Mutating a nanobody against formate dehydrogenase

The target is formate dehydrogenase from a Gammaproteobacteria bacterium, possibly a single domain of it.

Target sequence: MTRPVKMINQIALNMSANGSHDEVALQVAQHLEKFWTGTMKTRVIKQCSIENTEFSLISRKALHYLEAMQKAKPS

Starting nanobody, numbered sequentially along the chain: QVQLVESGGGLVQAGDSLRLSCAASGRTSSIIAMGWFRQAPGKERERVASIQVSDGITDYADSVKGRFTISRDNAKRTLYLQMNTLKPEDTAVYYCAAADRNLRTYWGQGTQVTVSS

Folding the sequences together gives this model.
């Protein structure tokens, strides 16, 4: 398990009691959008699309939200 | 909660350097990420630089890579932005931000940086 995957899973785990899985996943995605590198966001989105078994269920949902955020950006 | 106070902004000439500071107070032990953001008149706020607390990994907007350095003094709970080779397009209000482990985001009041040609 790579360090970025481990970090996303830990963030999602810490948040898991704070709302529904969708609410938590969106909050995680918004955090990654604000504070993570563009390169790292691209890497983990691709990694999850190729092989998602190391990602928790909430983390997978978060990366789907994050991917949608990247596609909605101008330029 | 967490309070963030920026300082170090001002009016400088193109090519100058400037160092911004952000003092964090309150429940700072729960912070997992910090960053600098900026907003120029008529533009959306953009991320300038960020740092992950757990492993110190940093990131920079392409427009500032090689010129700006984010750093953090854990003992003083202070975030810094060293800005070298400033350009007029760096003119903006600069904001410090932090996220806690519940992903609540805290913002400072902002400090103005103006770079004249």
């Amino acid at each position: 398990m790579t360090r970025p995957v481990k970090m996303i899973n830990q963030i999602a785990l810490n948040m898991s009691a704070n709302g529904s899985h969708d609410e938590v996943a969106l909050q995680v995605a918004q955090h990654l959008e604000k504070f993570w590198t563009g390169t790292m966001k691209t890497r983990v989105i691709k990694q999850c699309s190729i092989e998602n078994t190391e990602f928790s269920l909430i983390s997978r949902k978060a990366l789907h939200y994050l991917e949608a955020m990247q596609k909605a950006k101008p330029s | 909660q967490v309070q963030l106070v920026e300082s170090g902004g001002g009016l400088v000439q193109a090519g100058d350097s400037l160092r911004l500071s952000c003092a964090a107070s309150g429940r700072t032990s729960s912070i997992i990420a910090m960053g600098w953001f900026r907003q120029a008149p008529g533009k959306e706020r953009e991320r300038v630089a960020s740092i992950q607390v757990s492993d110190g990994i940093t990131d920079y907007a392409d427009s500032v890579k090689g010129r700006f350095t984010i750093s953090r003094d854990n003992a003083k709970r202070t975030l810094y932005l060293q800005m070298n080779t400033l350009k007029p397009e760096d003119t903006a209000v600069y904001y410090c931000a932090a996220a806690d482990r519940n992903l609540r985001t805290y913002w400072g009041q902002g400090t103005q940086v103006t770079v004249s040609s």

Every structure and every verdict on binding here comes from computation, not measurement.

Q: Is the A33S mutant predicted to be affinity-enhancing, affinity-reducing or neutral toward the target?

A: Affinity-reducing. In the starting design, which is the first incumbent, CDR1 residue A33 only grazes the target's H31 and F35. Serine adds a hydroxyl, but the mutant has no reliable modelled pose, so contacts cannot explain the loss.

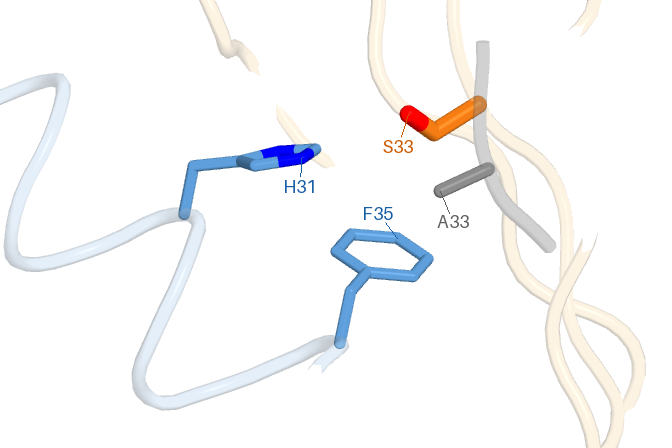
A33S beside target H31 and F35, with the old side chain gray, the new one orange and target residues blue. In every panel, a dashed line is a polar contact in that particular model; a bond that most other predictions lack is treated as absent in the text.

Q: Does predicted binding survive S50R intact?

A: No, it weakens. S50 in CDR2 hydrogen-bonds to the backbone of target F35. The arginine mutant cannot be placed with confidence, perhaps because a long, charged side chain does not fit where a small one sits so close to the target's main chain.

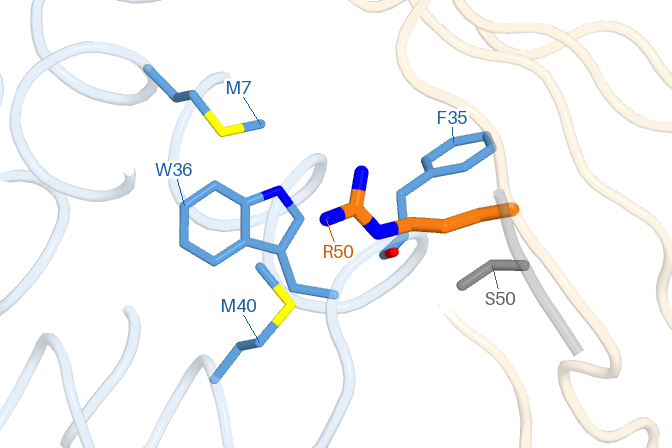
S50R with target M7, F35, W36 and M40.

Q: Following A97Y, how does the binder compare with the incumbent in predicted binding?

A: It binds worse. A97 in CDR3 rests its methyl group against target F35. Tyrosine could in principle stack with that ring, but no dependable pose emerges, suggesting too little room for it.

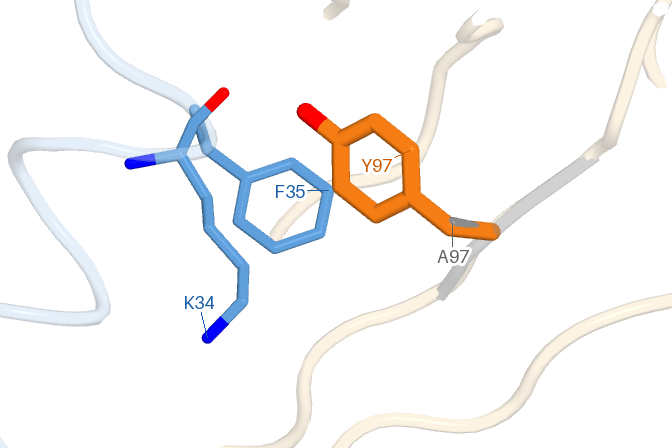
A97Y overlaid on the earlier design's pose, with target K34 and F35.

Q: What happens to predicted binding in the S54L mutant?

A: It likely stays put. Neither serine nor leucine at this CDR2 position keeps in steady contact with the target, so the added hydrophobic surface has no partner. The binder's framework residue R47 picks up a contact with target T37, to no clear benefit. The starting design remains the incumbent.

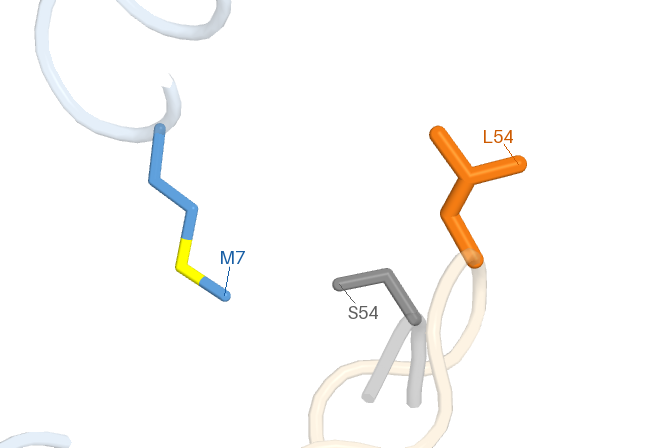
S54L with target M7.

Q: Would S54P and I57F together likely compromise the binder's hold on the target?

A: Unlikely; the hold is predicted to tighten. Both mutations lie in CDR2. Position 54 still makes no lasting contact, but F57 lies against target R3, which I57 did not steadily reach. An aromatic face suits arginine's long, flat-tipped side chain, while proline may stiffen the loop; the pair does not show which matters. Binder R47 again meets target T37. This double mutant becomes the incumbent.

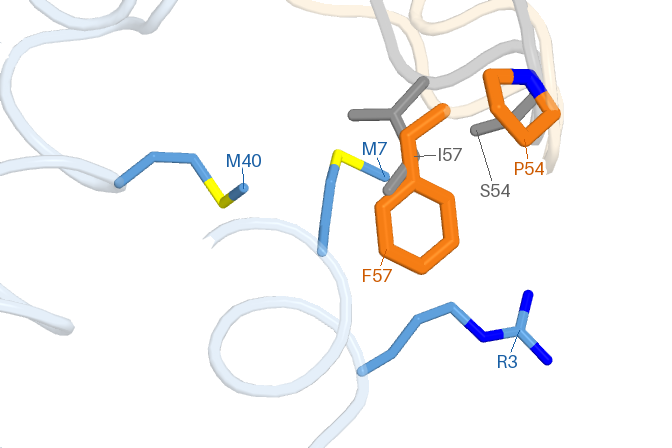
S54P and I57F with target R3, M7 and M40.

Q: Classify the predicted effect of D59N as affinity-enhancing, affinity-reducing or neutral.

A: Affinity-reducing. D59 in CDR2 both touches target T37 and hydrogen-bonds to it. Asparagine keeps the touch but loses the bond, plausibly because a neutral amide is a weaker acceptor than a carboxylate. Binder F57 also slips off target R3, and binder A97 off target F35.

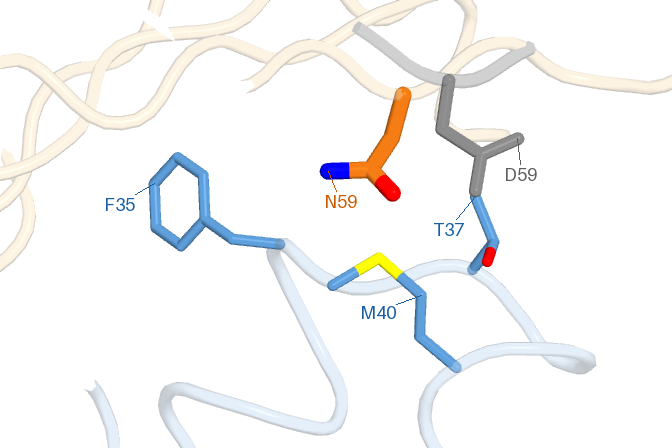
D59N with target F35, T37 and M40.

Q: Is binding expected to survive Q52W intact?

A: Yes, and it improves greatly. Q52 in CDR2 rests against target M7 alone, whereas tryptophan covers M7, Q10 and I11. Its broad ring probably buries a largely hydrophobic stretch of helix that glutamine leaves open. Binder A33 loses a contact with target F35, evidently at little cost. Q52W joins S54P and I57F in the incumbent.

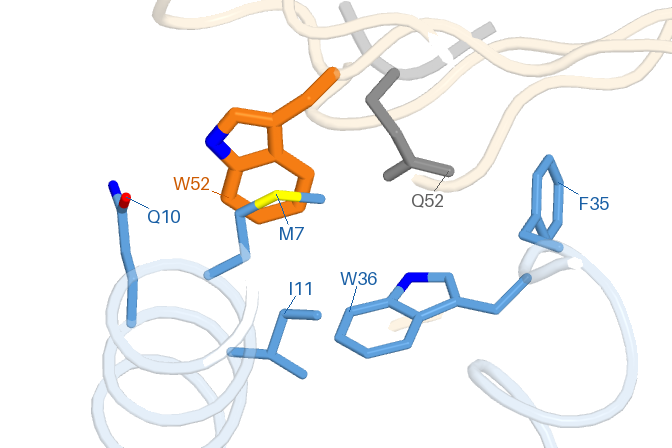
Q52W with target M7, Q10, I11, F35 and W36.

Q: Following D59L and N102S, how does predicted binding compare with the incumbent's?

A: It is far worse. In the incumbent, D59 hydrogen-bonds to the side chain and backbone of target T37. Leucine nestles against target W36, T37 and M40 but can form neither bond. In CDR3, N102 hydrogen-bonds to target N18, while the shorter serine only brushes M15 and N18.

Elsewhere, binder W52 loses target Q10 and binder A97 loses target F35, though binder A33 and L103 gain target F35 and Q27, respectively. The lost hydrogen bonds are a likely cause, but the blame cannot be divided between the mutations.

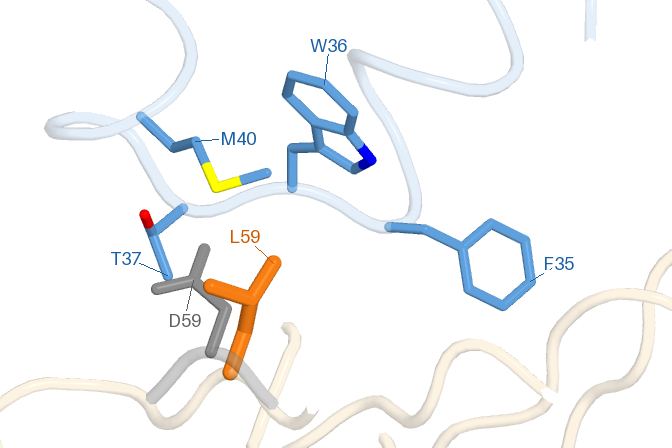
D59L with target F35, W36, T37 and M40.

Q: What is expected to happen to binding in the D55M mutant?

A: It likely goes down. D55 in CDR2 forms a salt bridge with target R3. Uncharged methionine only skims target R3, K6 and M7, and a regained contact between binder A33 and target F35 does not compensate. This positively charged spot seems to reward aspartate's charge more than hydrophobic reach.

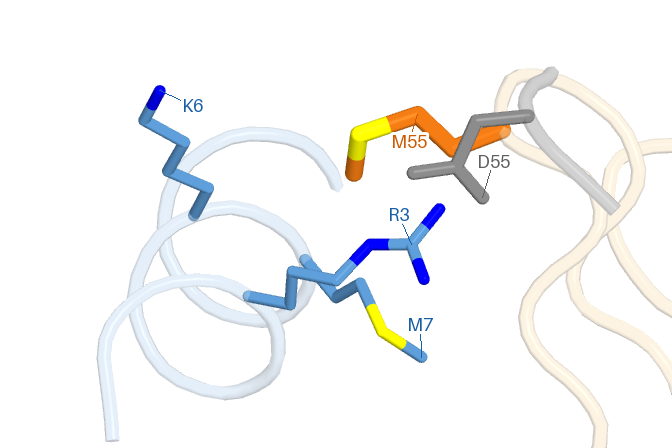
D55M with target R3, K6 and M7.

Q: Would combining D55E with F57L likely compromise the binder's hold?

A: Yes, and the predicted loss is large. In the incumbent, D55 pairs with target R3, and F57 lies across target R3, M7 and M40. Glutamate keeps the charge but lengthens the side chain, while leucine stays hydrophobic but gives up the ring. The mutant has no trustworthy pose, and either mutation or both could be responsible.

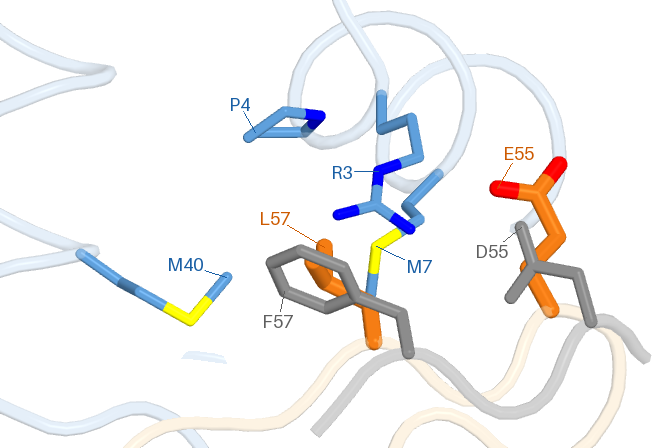
D55E and F57L with target R3, P4, M7 and M40.

Q: Is F57A predicted to be affinity-enhancing, affinity-reducing or neutral?

A: Strongly affinity-reducing. Alanine removes the ring that spans target R3, M7 and M40, and the complex can no longer be modelled with confidence. Because this mutation comes alone, it shows that the incumbent depends on F57, probably to cover the two methionines and the arginine.

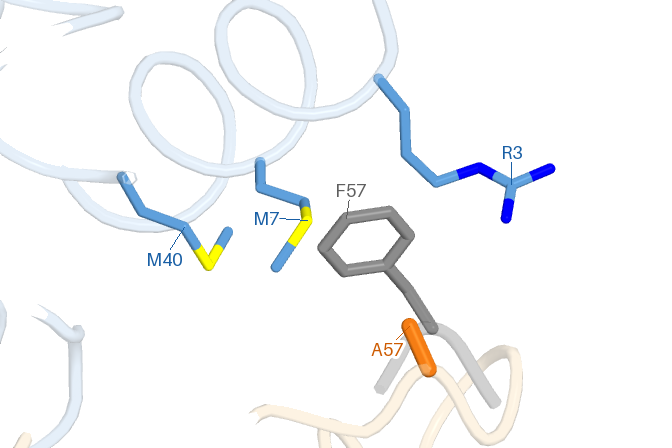
F57A with target R3, M7 and M40.

Q: Does modelled binding survive R101L intact?

A: No, it weakens. R101 in CDR3 lies against target N14 and hydrogen-bonds to it. Leucine preserves the contact but has no side-chain donor, which suggests that this target amide needs a polar partner as well as a surface to lean on.

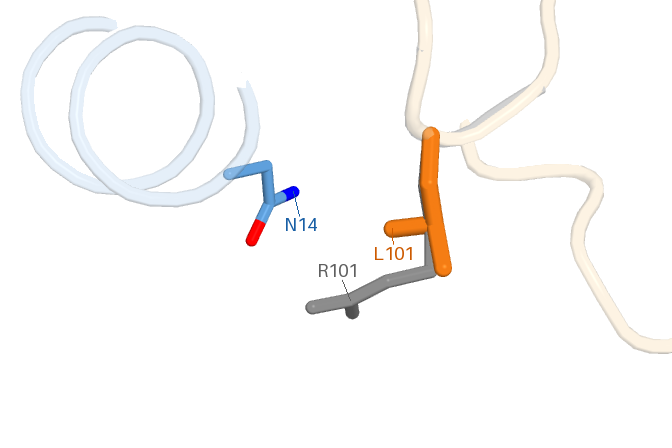
R101L with target N14.

Q: Following F57S, how is the binder expected to compare with the incumbent?

A: It is predicted to bind far worse. Serine puts a small polar group where phenylalanine covered target R3, M7 and M40, and no convincing pose results. As with alanine, the likely problem is the loss of a broad nonpolar face, which a hydroxyl cannot replace.

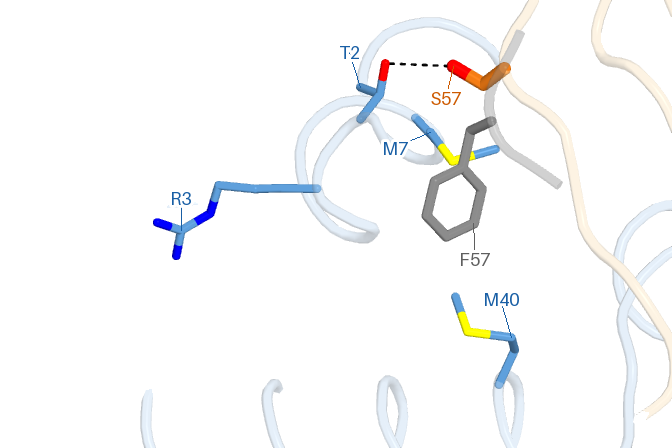
F57S with target T2, R3, M7 and M40.

Q: What happens to predicted binding in the A33V mutant?

A: It likely stays put. Valine turns alanine's glancing contact with target F35 into proper packing, but binder S50 loses its hydrogen bond to that residue's backbone. The two effects may cancel. Position 33 evidently has room for more than a methyl group, but the incumbent keeps its alanine.

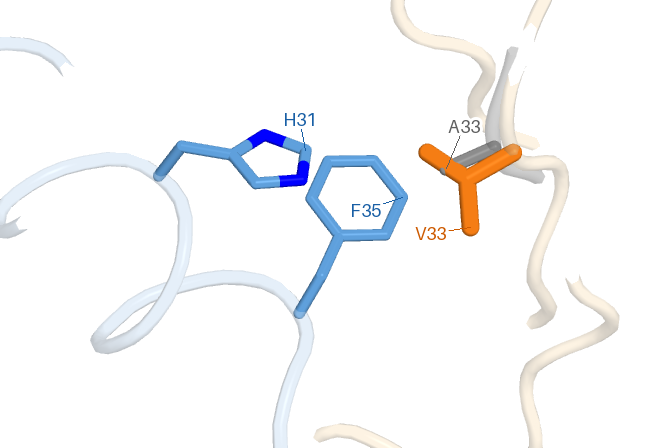
A33V with target H31 and F35.

Q: Would G35T likely compromise the binder's hold on the target?

A: Yes, the predictions weaken it severely. The binder's G35, in CDR1, makes only faint contact with the target's F35, while threonine presses against it. The contacts alone do not explain the drop. One possibility is that the branched side chain intrudes on space the target's ring needs.

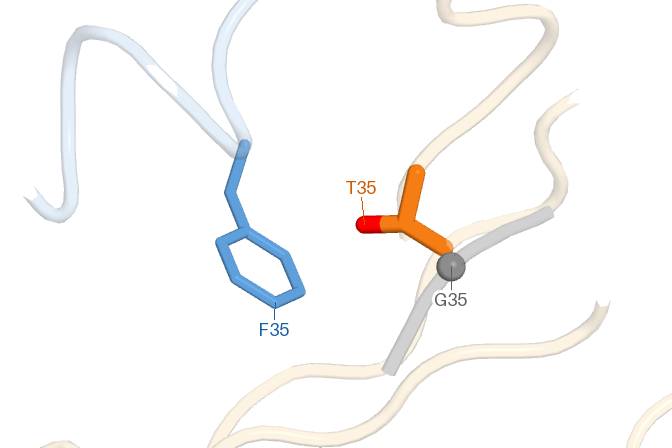
G35T with target F35.

Q: Classify the predicted effect of A33E as affinity-enhancing, affinity-reducing or neutral.

A: Affinity-enhancing. Where alanine only grazed the target, glutamate packs against H31 and F35 and hydrogen-bonds to H31 and W36. It seems long enough to carry an acceptor to the ring NH groups of histidine and tryptophan, which serine and valine could not do. Binder S50 again loses its bond to the backbone of target F35, but the new bonds appear to outweigh that. A33E is added to the incumbent.

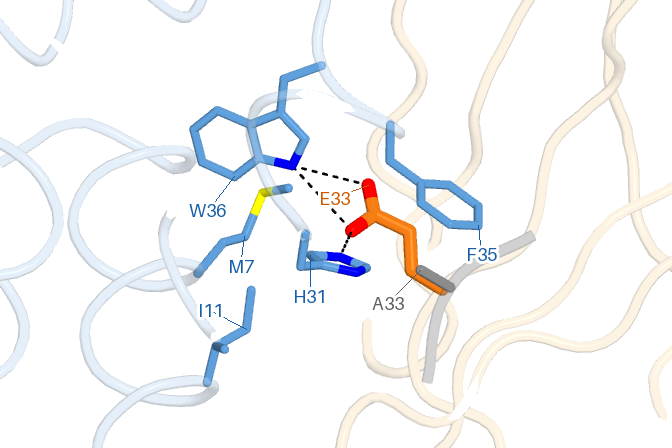
A33E with target M7, I11, H31, F35 and W36.

Q: Does predicted binding survive A97G and L103M intact?

A: No, it weakens sharply. Both mutations are in CDR3. Glycine removes the methyl that rests on target F35, leaving only a slight touch. L103 fits against target I11, M15, V28 and H31, and methionine keeps all of these but V28.

Binder E33 also stops packing against target H31, binder F37 leaves target K34, and binder R101 trades its side-chain bond to target N14 for one through its backbone. New packing of binder T105 on target K34 and binder W107 on target F35 does not make up the difference. A looser hydrophobic fit is a plausible cause, but neither mutation is tested alone.

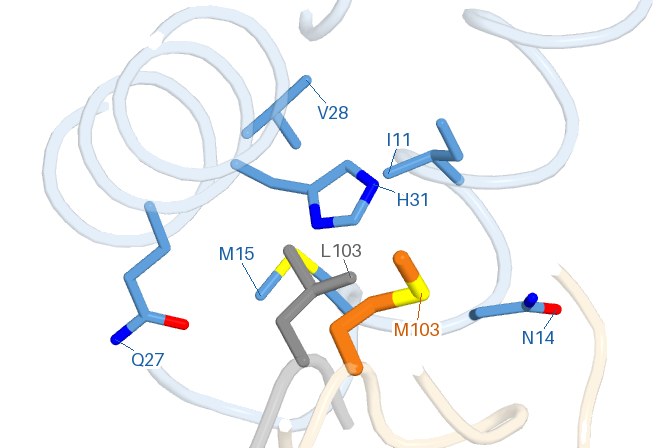
L103M with target I11, N14, M15, Q27, V28 and H31.

The best design overall carries A33E, Q52W, S54P and I57F. It has a confidently modelled interface and is predicted to bind far better than the starting nanobody.

Final sequence: QVQLVESGGGLVQAGDSLRLSCAASGRTSSIIEMGWFRQAPGKERERVASIWVPDGFTDYADSVKGRFTISRDNAKRTLYLQMNTLKPEDTAVYYCAAADRNLRTYWGQGTQVTVSS

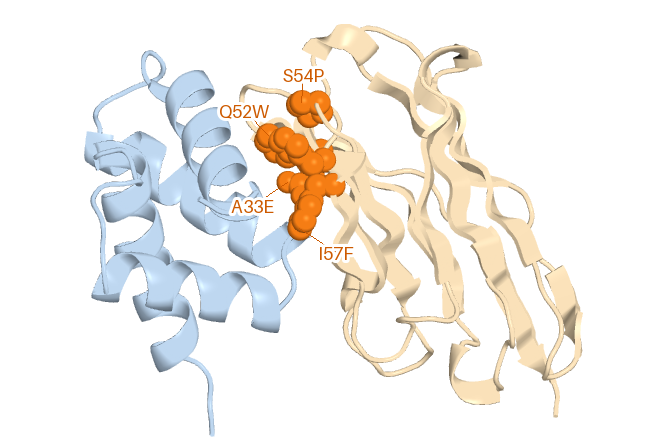
The final complex, with the target pale blue, the binder pale orange and the side chains that differ from the start as orange spheres.

What the predictions favor against this target is, first, aromatic cover for its N-terminal helix. Binder W52 spans target M7, Q10 and I11, and binder F57 spans target R3, P4, M7 and M40. They also favor acidic side chains with specific partners: binder D55 with target R3, D59 with target T37, and E33 with target H31 and W36.

Target F35 is surrounded by binder E33, F37, R47, A97, A99 and T105, with R47 also hydrogen-bonding to the target backbone from E33 to W36. Nearby, the predictions favor keeping binder G35, S50 and A97 small. In CDR3, R101 donates a hydrogen bond to target N14. N102 bonds to target N18 and L103 fills the hydrophobic patch around target I11, M15 and V28, though the case for keeping these two rests on double mutants. Position 54 makes no steady contact and appears more forgiving.

The changes to avoid, on these predictions, are shrinking binder F57, neutralizing D55 or D59, trading hydrogen bonds for hydrophobic contact alone, and adding bulk at binder positions 35, 50 or 97.